# Fitting a minibinder to a Clostridium protein

The target is a putative Se/S carrier protein-like domain-containing protein from Clostridium, and the sequence here may be just one domain of it. The site spans a helix, neighboring strands and a loop at the C-terminal tail.

Target sequence: MGNKRYYILFPSHTEGMKMEKLLKGSKLEYTIVPTPREISSCCGISIMYSKKDEEEIKLMARQHNVKTLGFHCVDKKIVNPYL

The starting design is a 94-residue minibinder: SPKNGKIDPQYSDKTLRFHEALARGEPAPEYDINSFSEEKAEFFLNLGLIYYLAGYPDFDLVIEKFKELARKKGYKELLSTLDELEEFLKIYNQ

Here is the predicted structure of the unmutated complex.
């Protein structure tokens, strides 16, 4: 089994960028990534985060009314065909 | 000071150079934007947004180039994405 990666999916770029702005103002580590091909999504950007921070990030999203399509776990073997 | 968002190392120097060239209004030697399918254009637009949020060059000219492509090719979903991004970036950049 490969290393697991954890992603927040968004219904739109607006919601994804709202979440990014909140995380940028925090001490939490995050990475903005193209949405993994293994996950069905309507927005092409996602936020990768550390599992240990998941509950804090969920609370932050609720408190600031950020809409998500959920918190997903994917194997790290993600290959982008356009690179 | 750089933004907290980090670039995944698998998104190589070629894609960064492409973003930087578009942001400066310069030719982009590794990729021909005019050859992009709608799906490929959306991928590279999203990658450009990722670079911008990580602190790389301004995104305005990048948006303009993708709008030119989308209008030329009739990429309606790409145009819708571009409109959303422009509206949000006005707020994001307060």
């Amino acid at each position: 089994m490969g290393n697991k990666r954890y992603y927040i999916l968004f219904p739109s770029h607006t919601e994804g960028m709202k979440m990014e702005k909140l995380l940028k103002g925090s001490k939490l580590e995050y990475t903005i990534v193209p949405t993994p091909r293994e996950i069905s999504s309507c927005c092409g950007i996602s936020i990768m985060y550390s599992k240990k921070d998941e509950e804090e990030i969920k609370l932050m999203a609720r408190q600031h009314n950020v809409k998500t399509l959920g918190f997903h776990c994917v194997d790290k073997k993600i290959v982008n065909p356009y690179l | 000071s750089p933004k907290n968002g980090k670039i995944d190392p698998q998104y190589s120097d070629k894609t960064l150079r492409f973003h930087e060239a578009l942001a400066r209004g310069e030719p982009a030697p590794e990729y021909d934007i005019n050859s992009f399918s709608e799906e490929k254009a959306e991928f590279f637009l999203n990658l450009g947004l990722i670079y911008y949020l990580a602190g790389y060059p301004d995104f305005d000219l990048v948006i303009e180039k993708f709008k030119e492509l989308a209008r030329k090719k009739g990429y309606k979903e790409l145009l819708s994405t571009l409109d959303e991004l422009e509206e949000f970036l006005k707020i994001y950049n307060q």

Every structure here, and every gain, loss or tie in binding, is a computational estimate rather than a measurement. Each step changes the binder and compares the result with the baseline, the best design so far. At the outset, the binder's second helix lies across the target's strands and tail, while its fourth helix meets the target's helix.

## The central helices and their edges

With phenylalanine in place of Leu49, valine in place of Ile50, tyrosine in place of Phe88 and tyrosine in place of Leu89, predicted binding holds steady. Position 49 lets go of the target's His13, position 50 of its Ile45 and position 88 of its Thr14, while binder Leu47 reaches target Pro34. The individual effects cannot be separated, and the baseline stays.

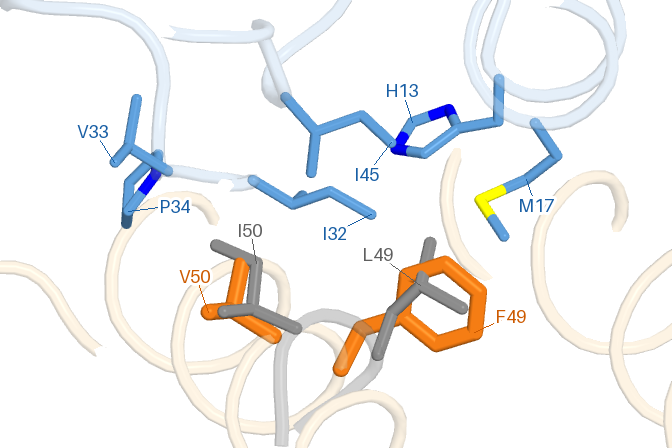
Valine in place of Ile50 and phenylalanine in place of Leu49, with old side chains gray, new ones orange, and target residues including His13, Met17 and Ile45 blue. These views use one predicted model apiece and draw its polar contacts as dashes; the discussion ignores those that don't recur across predictions.

Bearing serine in place of Lys3, the binder is expected to bind with about the same strength. This loop lysine only grazes target Lys24, so there seems little to lose when serine makes no lasting contact.

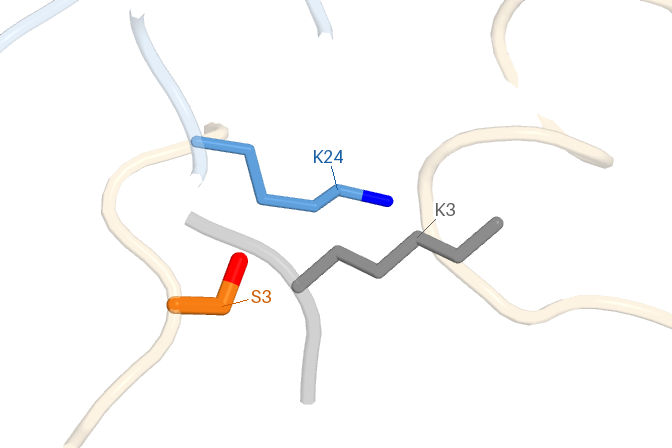
Serine in place of Lys3, with target Lys24.

For this binder, histidine in place of Glu39 is predicted to be neutral. The glutamate, on the second helix, brushes target Arg37 and Tyr82, and histidine brushes only the tyrosine.

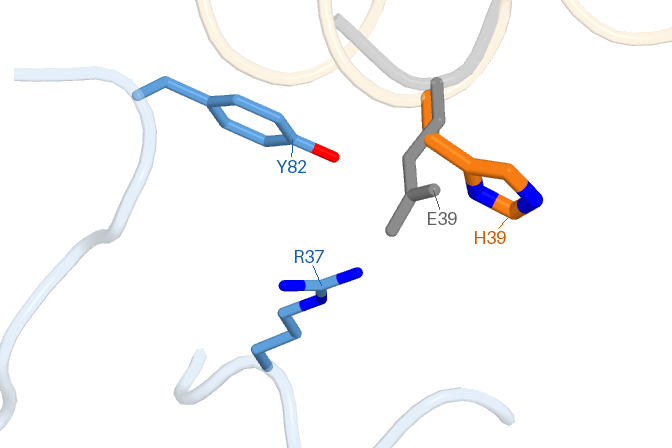
Histidine in place of Glu39, with target Arg37 and Tyr82.

A variant with glutamine in place of Gly5, phenylalanine in place of Tyr31, valine in place of Ile50 and isoleucine in place of Leu85 is computed to bind about equally well. Binder Gln5 gains hydrogen bonds to target Glu20 and Tyr30, and its neighbor Asn4 bonds to the target's backbone. Meanwhile, binder Val50 loses target Ile45, and binder Phe44 loses target Tyr82. Gains and losses may cancel, and the set is not kept.

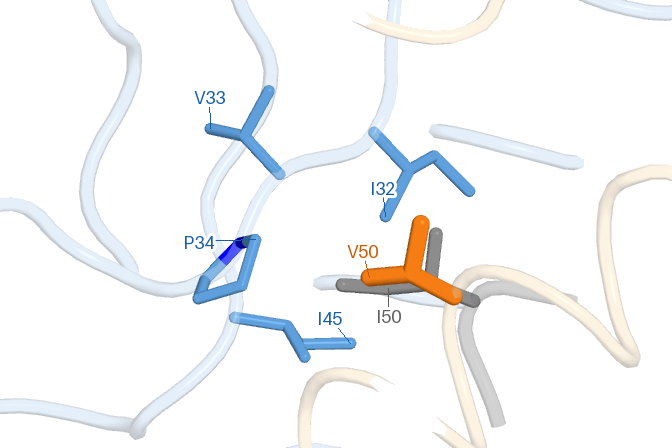
Valine in place of Ile50, with target Ile32, Val33, Pro34 and Ile45.

The modeled complex suggests that proline in place of Leu89 leaves binding much as it was. A faint contact with target Met17 disappears. Proline usually strains a helix, but no clear penalty shows at this spot in the fourth helix.

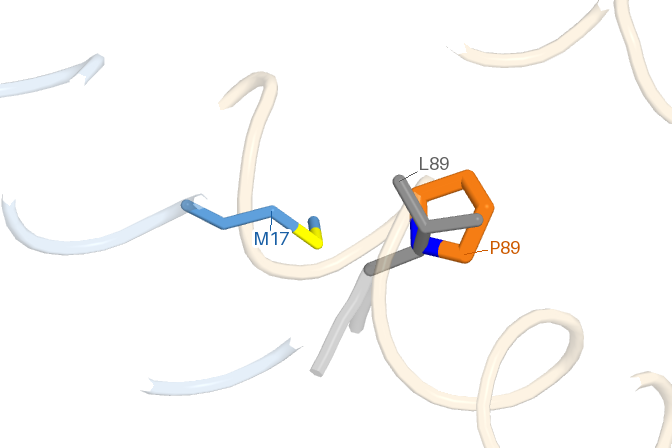
Proline in place of Leu89, with target Met17.

## Around the target's His13, Met17 and strands

With isoleucine in place of Leu85, predicted binding improves, and this becomes the baseline. Both side chains rest against target His13. Elsewhere, binder Tyr92 gains a backbone hydrogen bond with target Lys21, and binder Leu49 slips off target Ile45. Isoleucine branches closer to the backbone and may seat the fourth helix differently, though the contacts do not settle the reason.

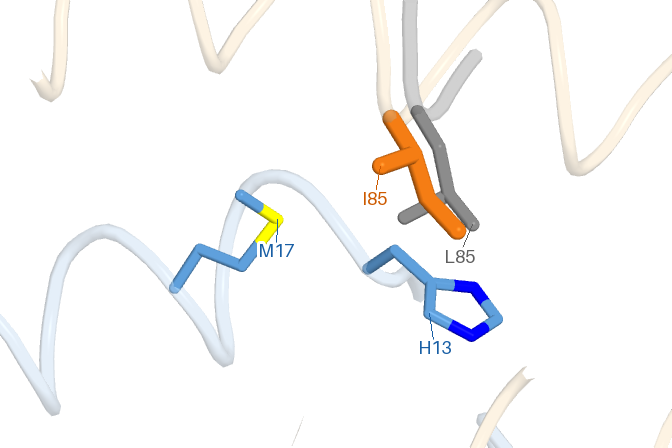
Isoleucine in place of Leu85, with target His13 and Met17.

Bearing histidine in place of Leu49, the binder is predicted to bind less strongly. Histidine keeps leucine's contact with target Met17 and adds target Ile45, but binder Glu84 loses its hydrogen bonding to target Thr14. A polar ring plausibly suits these greasy neighbors poorly, even when it touches more of them. Leucine stays.

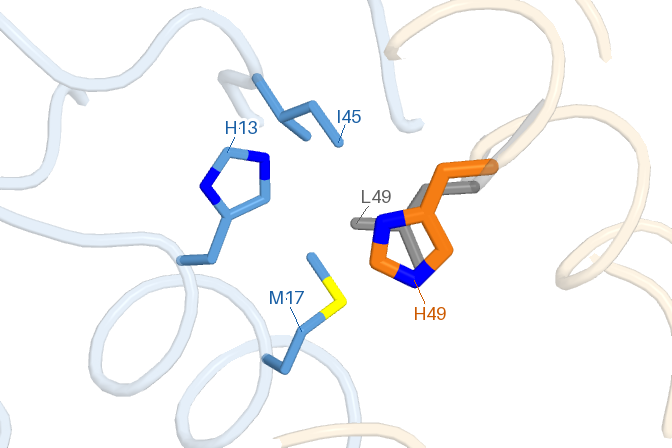
Histidine in place of Leu49, with target His13, Met17 and Ile45.

Histidine in place of Ile85 greatly hinders computed binding and is discarded. Still lying against target His13, the new side chain also hydrogen-bonds to it, while binder Asn46 loses its own bond to that residue. Binder Leu49 parts from target Met17, and binder Leu53 loses a backbone hydrogen bond with target Lys24. The newcomer may compete for the target's histidine and unsettle the second helix.

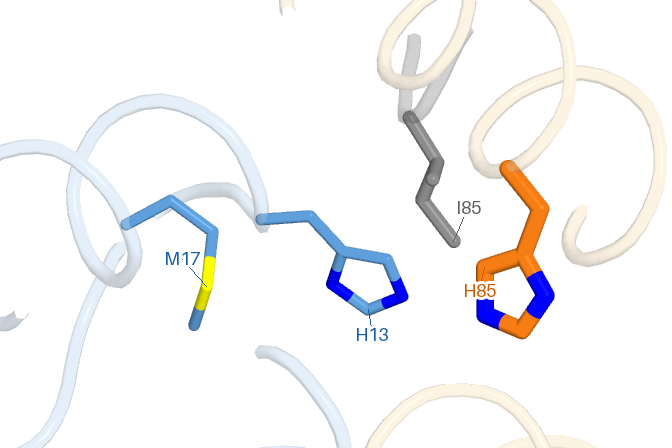
Histidine in place of Ile85, with target His13 and Met17.

The variant with valine in place of Ile50 is predicted to bind better and becomes the baseline. Valine gives up target Ile45 but holds target Ile32, Val33 and Pro34, and binder Leu47 now meets that proline too. A smaller hydrophobic side chain may let the helix settle against the strand. The same change appeared in two neutral combinations earlier, so its effect seems to depend on the company it keeps.

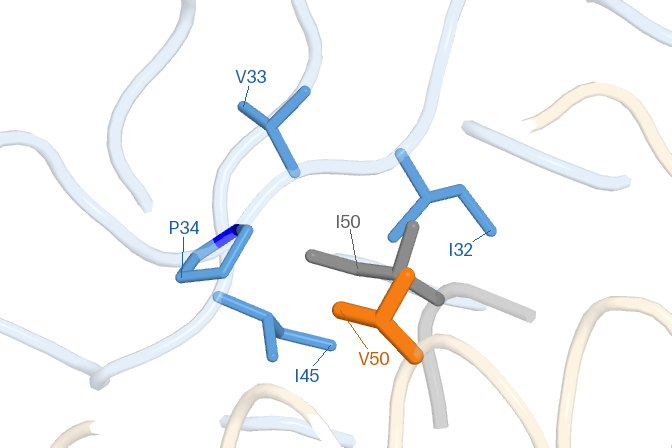
Valine in place of Ile50, with target Ile32, Val33, Pro34 and Ile45.

Modeling suggests that alanine in place of Phe88 tightens binding, and the change is carried forward. Alanine touches target His13, Thr14 and Met17 just as the ring did, so the extra bulk appears unnecessary, and removing it may ease the fit between helices. Farther off, binder Glu39 gains a hydrogen bond to target Tyr82 as binder Tyr31 loses one, and binder Phe43 meets target Leu83.

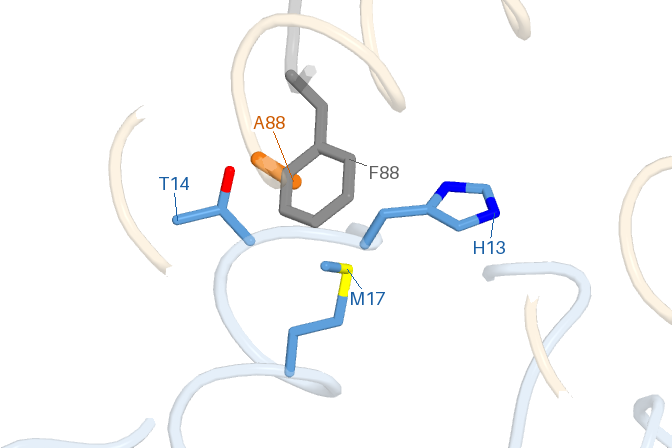
Alanine in place of Phe88, with target His13, Thr14 and Met17.

With histidine in place of Leu49 on this newer baseline, predicted binding weakens again. Histidine retains target Met17 and Ile45 and adds target His13, while binder Ala88 loses target Met17. Since phenylalanine was tolerated here within a group of changes, polarity is a likelier culprit than ring size.

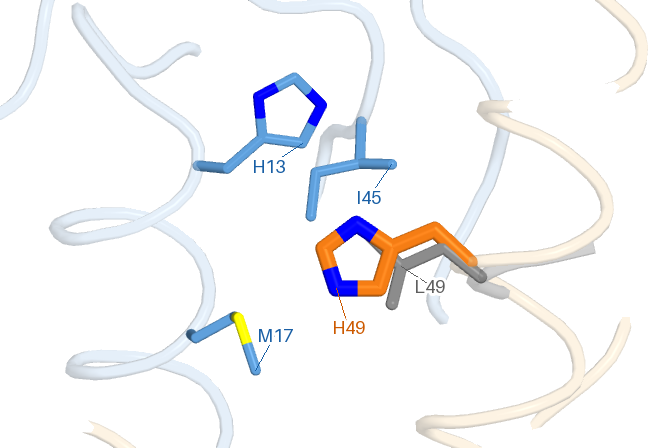
Histidine in place of Leu49, with target His13, Met17 and Ile45.

## The target's tail and the binder's loops

Bearing glutamine in place of Phe43, the binder shows little change in computed affinity. The ring lay among target Pro34, Asn80, Tyr82 and Leu83, whereas glutamine keeps only the tyrosine, adding a backbone hydrogen bond there. New hydrogen bonds from binder Gln10 and Tyr31 to the tail may compensate. Phenylalanine stays.

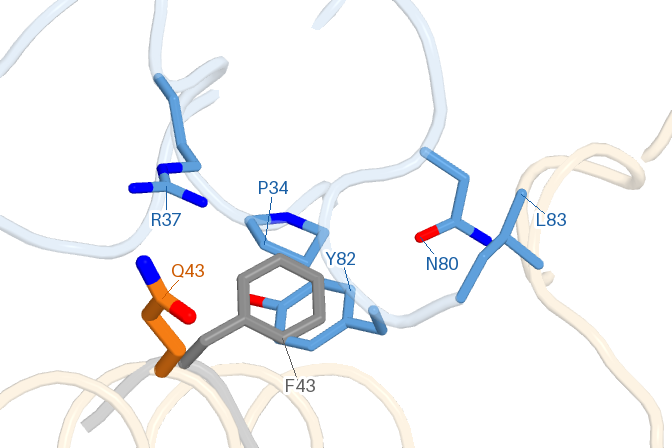
Glutamine in place of Phe43, with target Pro34, Asn80, Tyr82 and Leu83.

Together, valine in place of Gly5, asparagine in place of Asp8, phenylalanine in place of His19 and isoleucine in place of Pro57 help predicted binding, and all join the baseline. Where glycine only skimmed the surface, valine nestles against target Tyr30 and Ile32, and binder Asn4 gains hydrogen bonds to the backbone of target Leu23, Ser26 and Leu28. Position 8 gives up a salt bridge with target Arg5, while positions 19 and 57 make no stable contact before or after. A better anchored N-terminal loop is a reasonable reading, but no single change can take the credit.

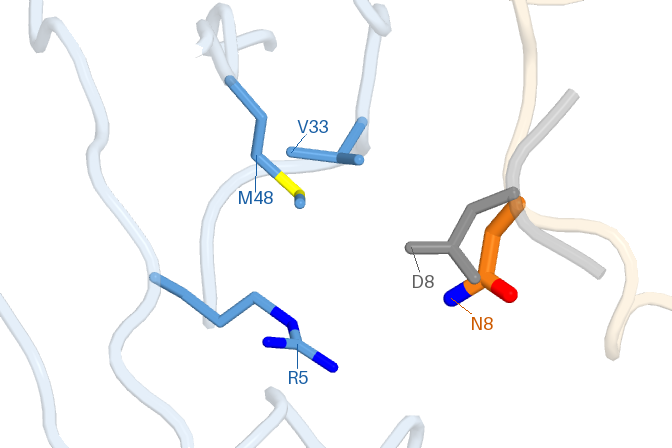
Asparagine in place of Asp8, with target Arg5, Val33 and Met48.

The variant with isoleucine in place of Tyr11 is expected to bind about equally well and is not kept. This loop position loses its hold on target Pro34 and Leu83, and the contacts do not explain why that costs so little.

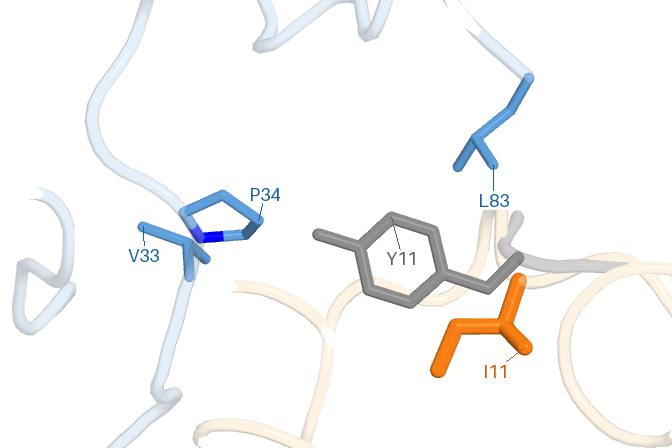
Isoleucine in place of Tyr11, with target Val33, Pro34 and Leu83.

The modeled complex suggests that arginine in place of Glu39 makes no real difference to binding. A salt bridge with target Arg37 gives way to neighboring positive charges, which would normally be unfavorable. With histidine also neutral here, charge at this position seems to matter little. Glutamate stays.

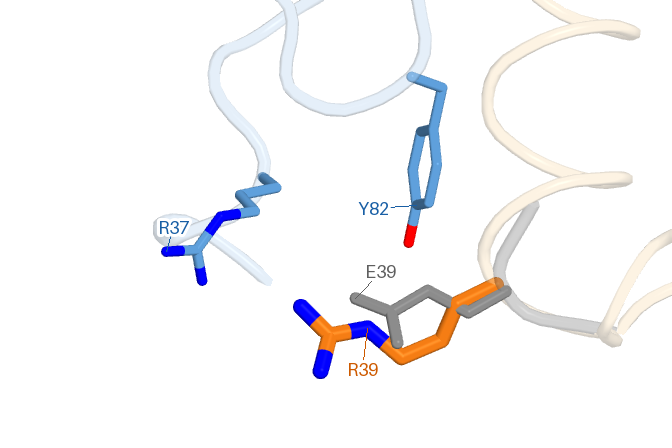
Arginine in place of Glu39, with target Arg37 and Tyr82.

With glutamine in place of Lys40, predicted binding holds steady, as does the baseline. Either side chain leans from the second helix onto target Tyr82, suggesting that this contact needs no positive charge.

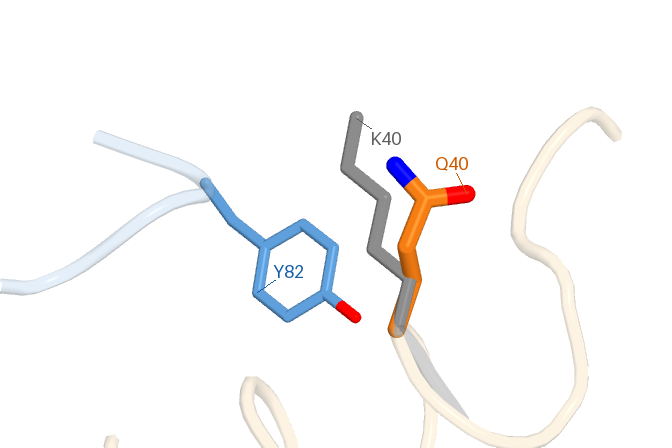
Glutamine in place of Lys40, with target Tyr82.

Bearing isoleucine in place of Tyr31, the binder keeps roughly the same modeled affinity. The loop tyrosine's contact with target Leu83 vanishes, as do those of binder Thr15 and Phe44, hinting that the tip of the tail contributes little. Tyrosine stays.

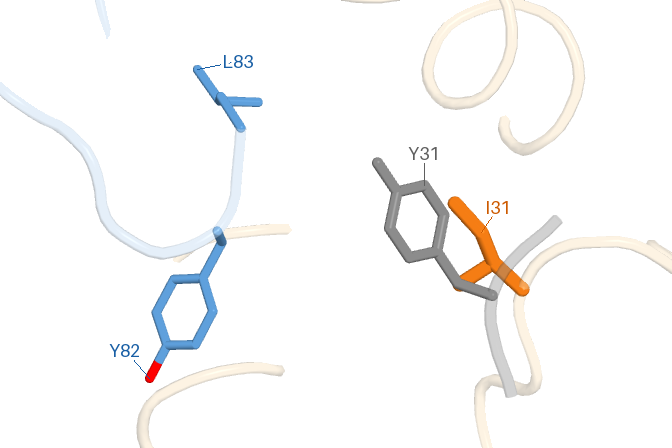
Isoleucine in place of Tyr31, with target Tyr82 and Leu83.

Tryptophan in place of Phe43 is predicted to be neutral and is not adopted. The larger ring keeps target Pro34 and Tyr82 but trades target Asn80 and Leu83 for Arg37 and Pro81. As with glutamine, the tail appears able to accommodate a different partner.

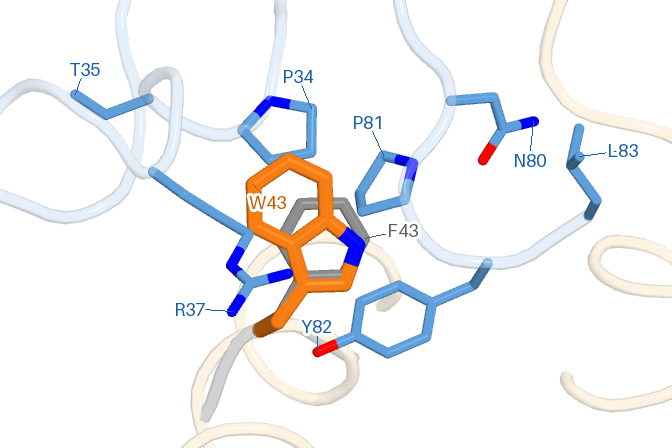
Tryptophan in place of Phe43, with target Pro34, Arg37, Pro81 and Tyr82.

## The whole interface

The best design carries Val5, Asn8, Phe19, Val50, Ile57, Ile85 and Ala88, and is predicted to bind far better than the start, with a confidently modeled interface.

Final sequence: SPKNVKINPQYSDKTLRFFEALARGEPAPEYDINSFSEEKAEFFLNLGLVYYLAGYIDFDLVIEKFKELARKKGYKELLSTLDEIEEALKIYNQ

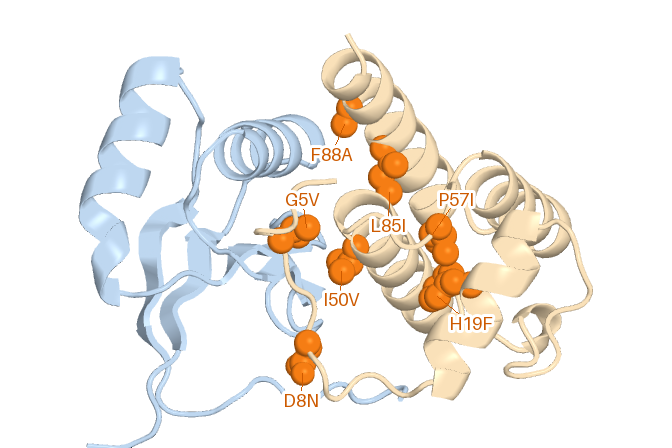
The final complex, with the target pale blue, the binder pale orange and side chains that differ from the start as orange spheres.

The predictions favor compact, nonpolar side chains at the center of the binder's interface: valine at 50 against the target's strand, isoleucine at 85 against its His13, and alanine at 88 against its helix. They also favor keeping leucine at 49, beside target Met17 and Ile45. Binder Asn46, Glu84 and Tyr92 supply hydrogen bonds around this core, though no step tests them directly.

At the edges, the favored design lays its N-terminal loop along target Tyr30 and Ile32, with Val5 supported only as part of a group. Binder positions 11, 31, 39, 40 and 43, near the target's tail, tolerate every replacement tried. What the predictions argue against is histidine at 49 or, above all, 85, where an added contact or hydrogen bond does not appear to make up for losing a hydrophobic side chain.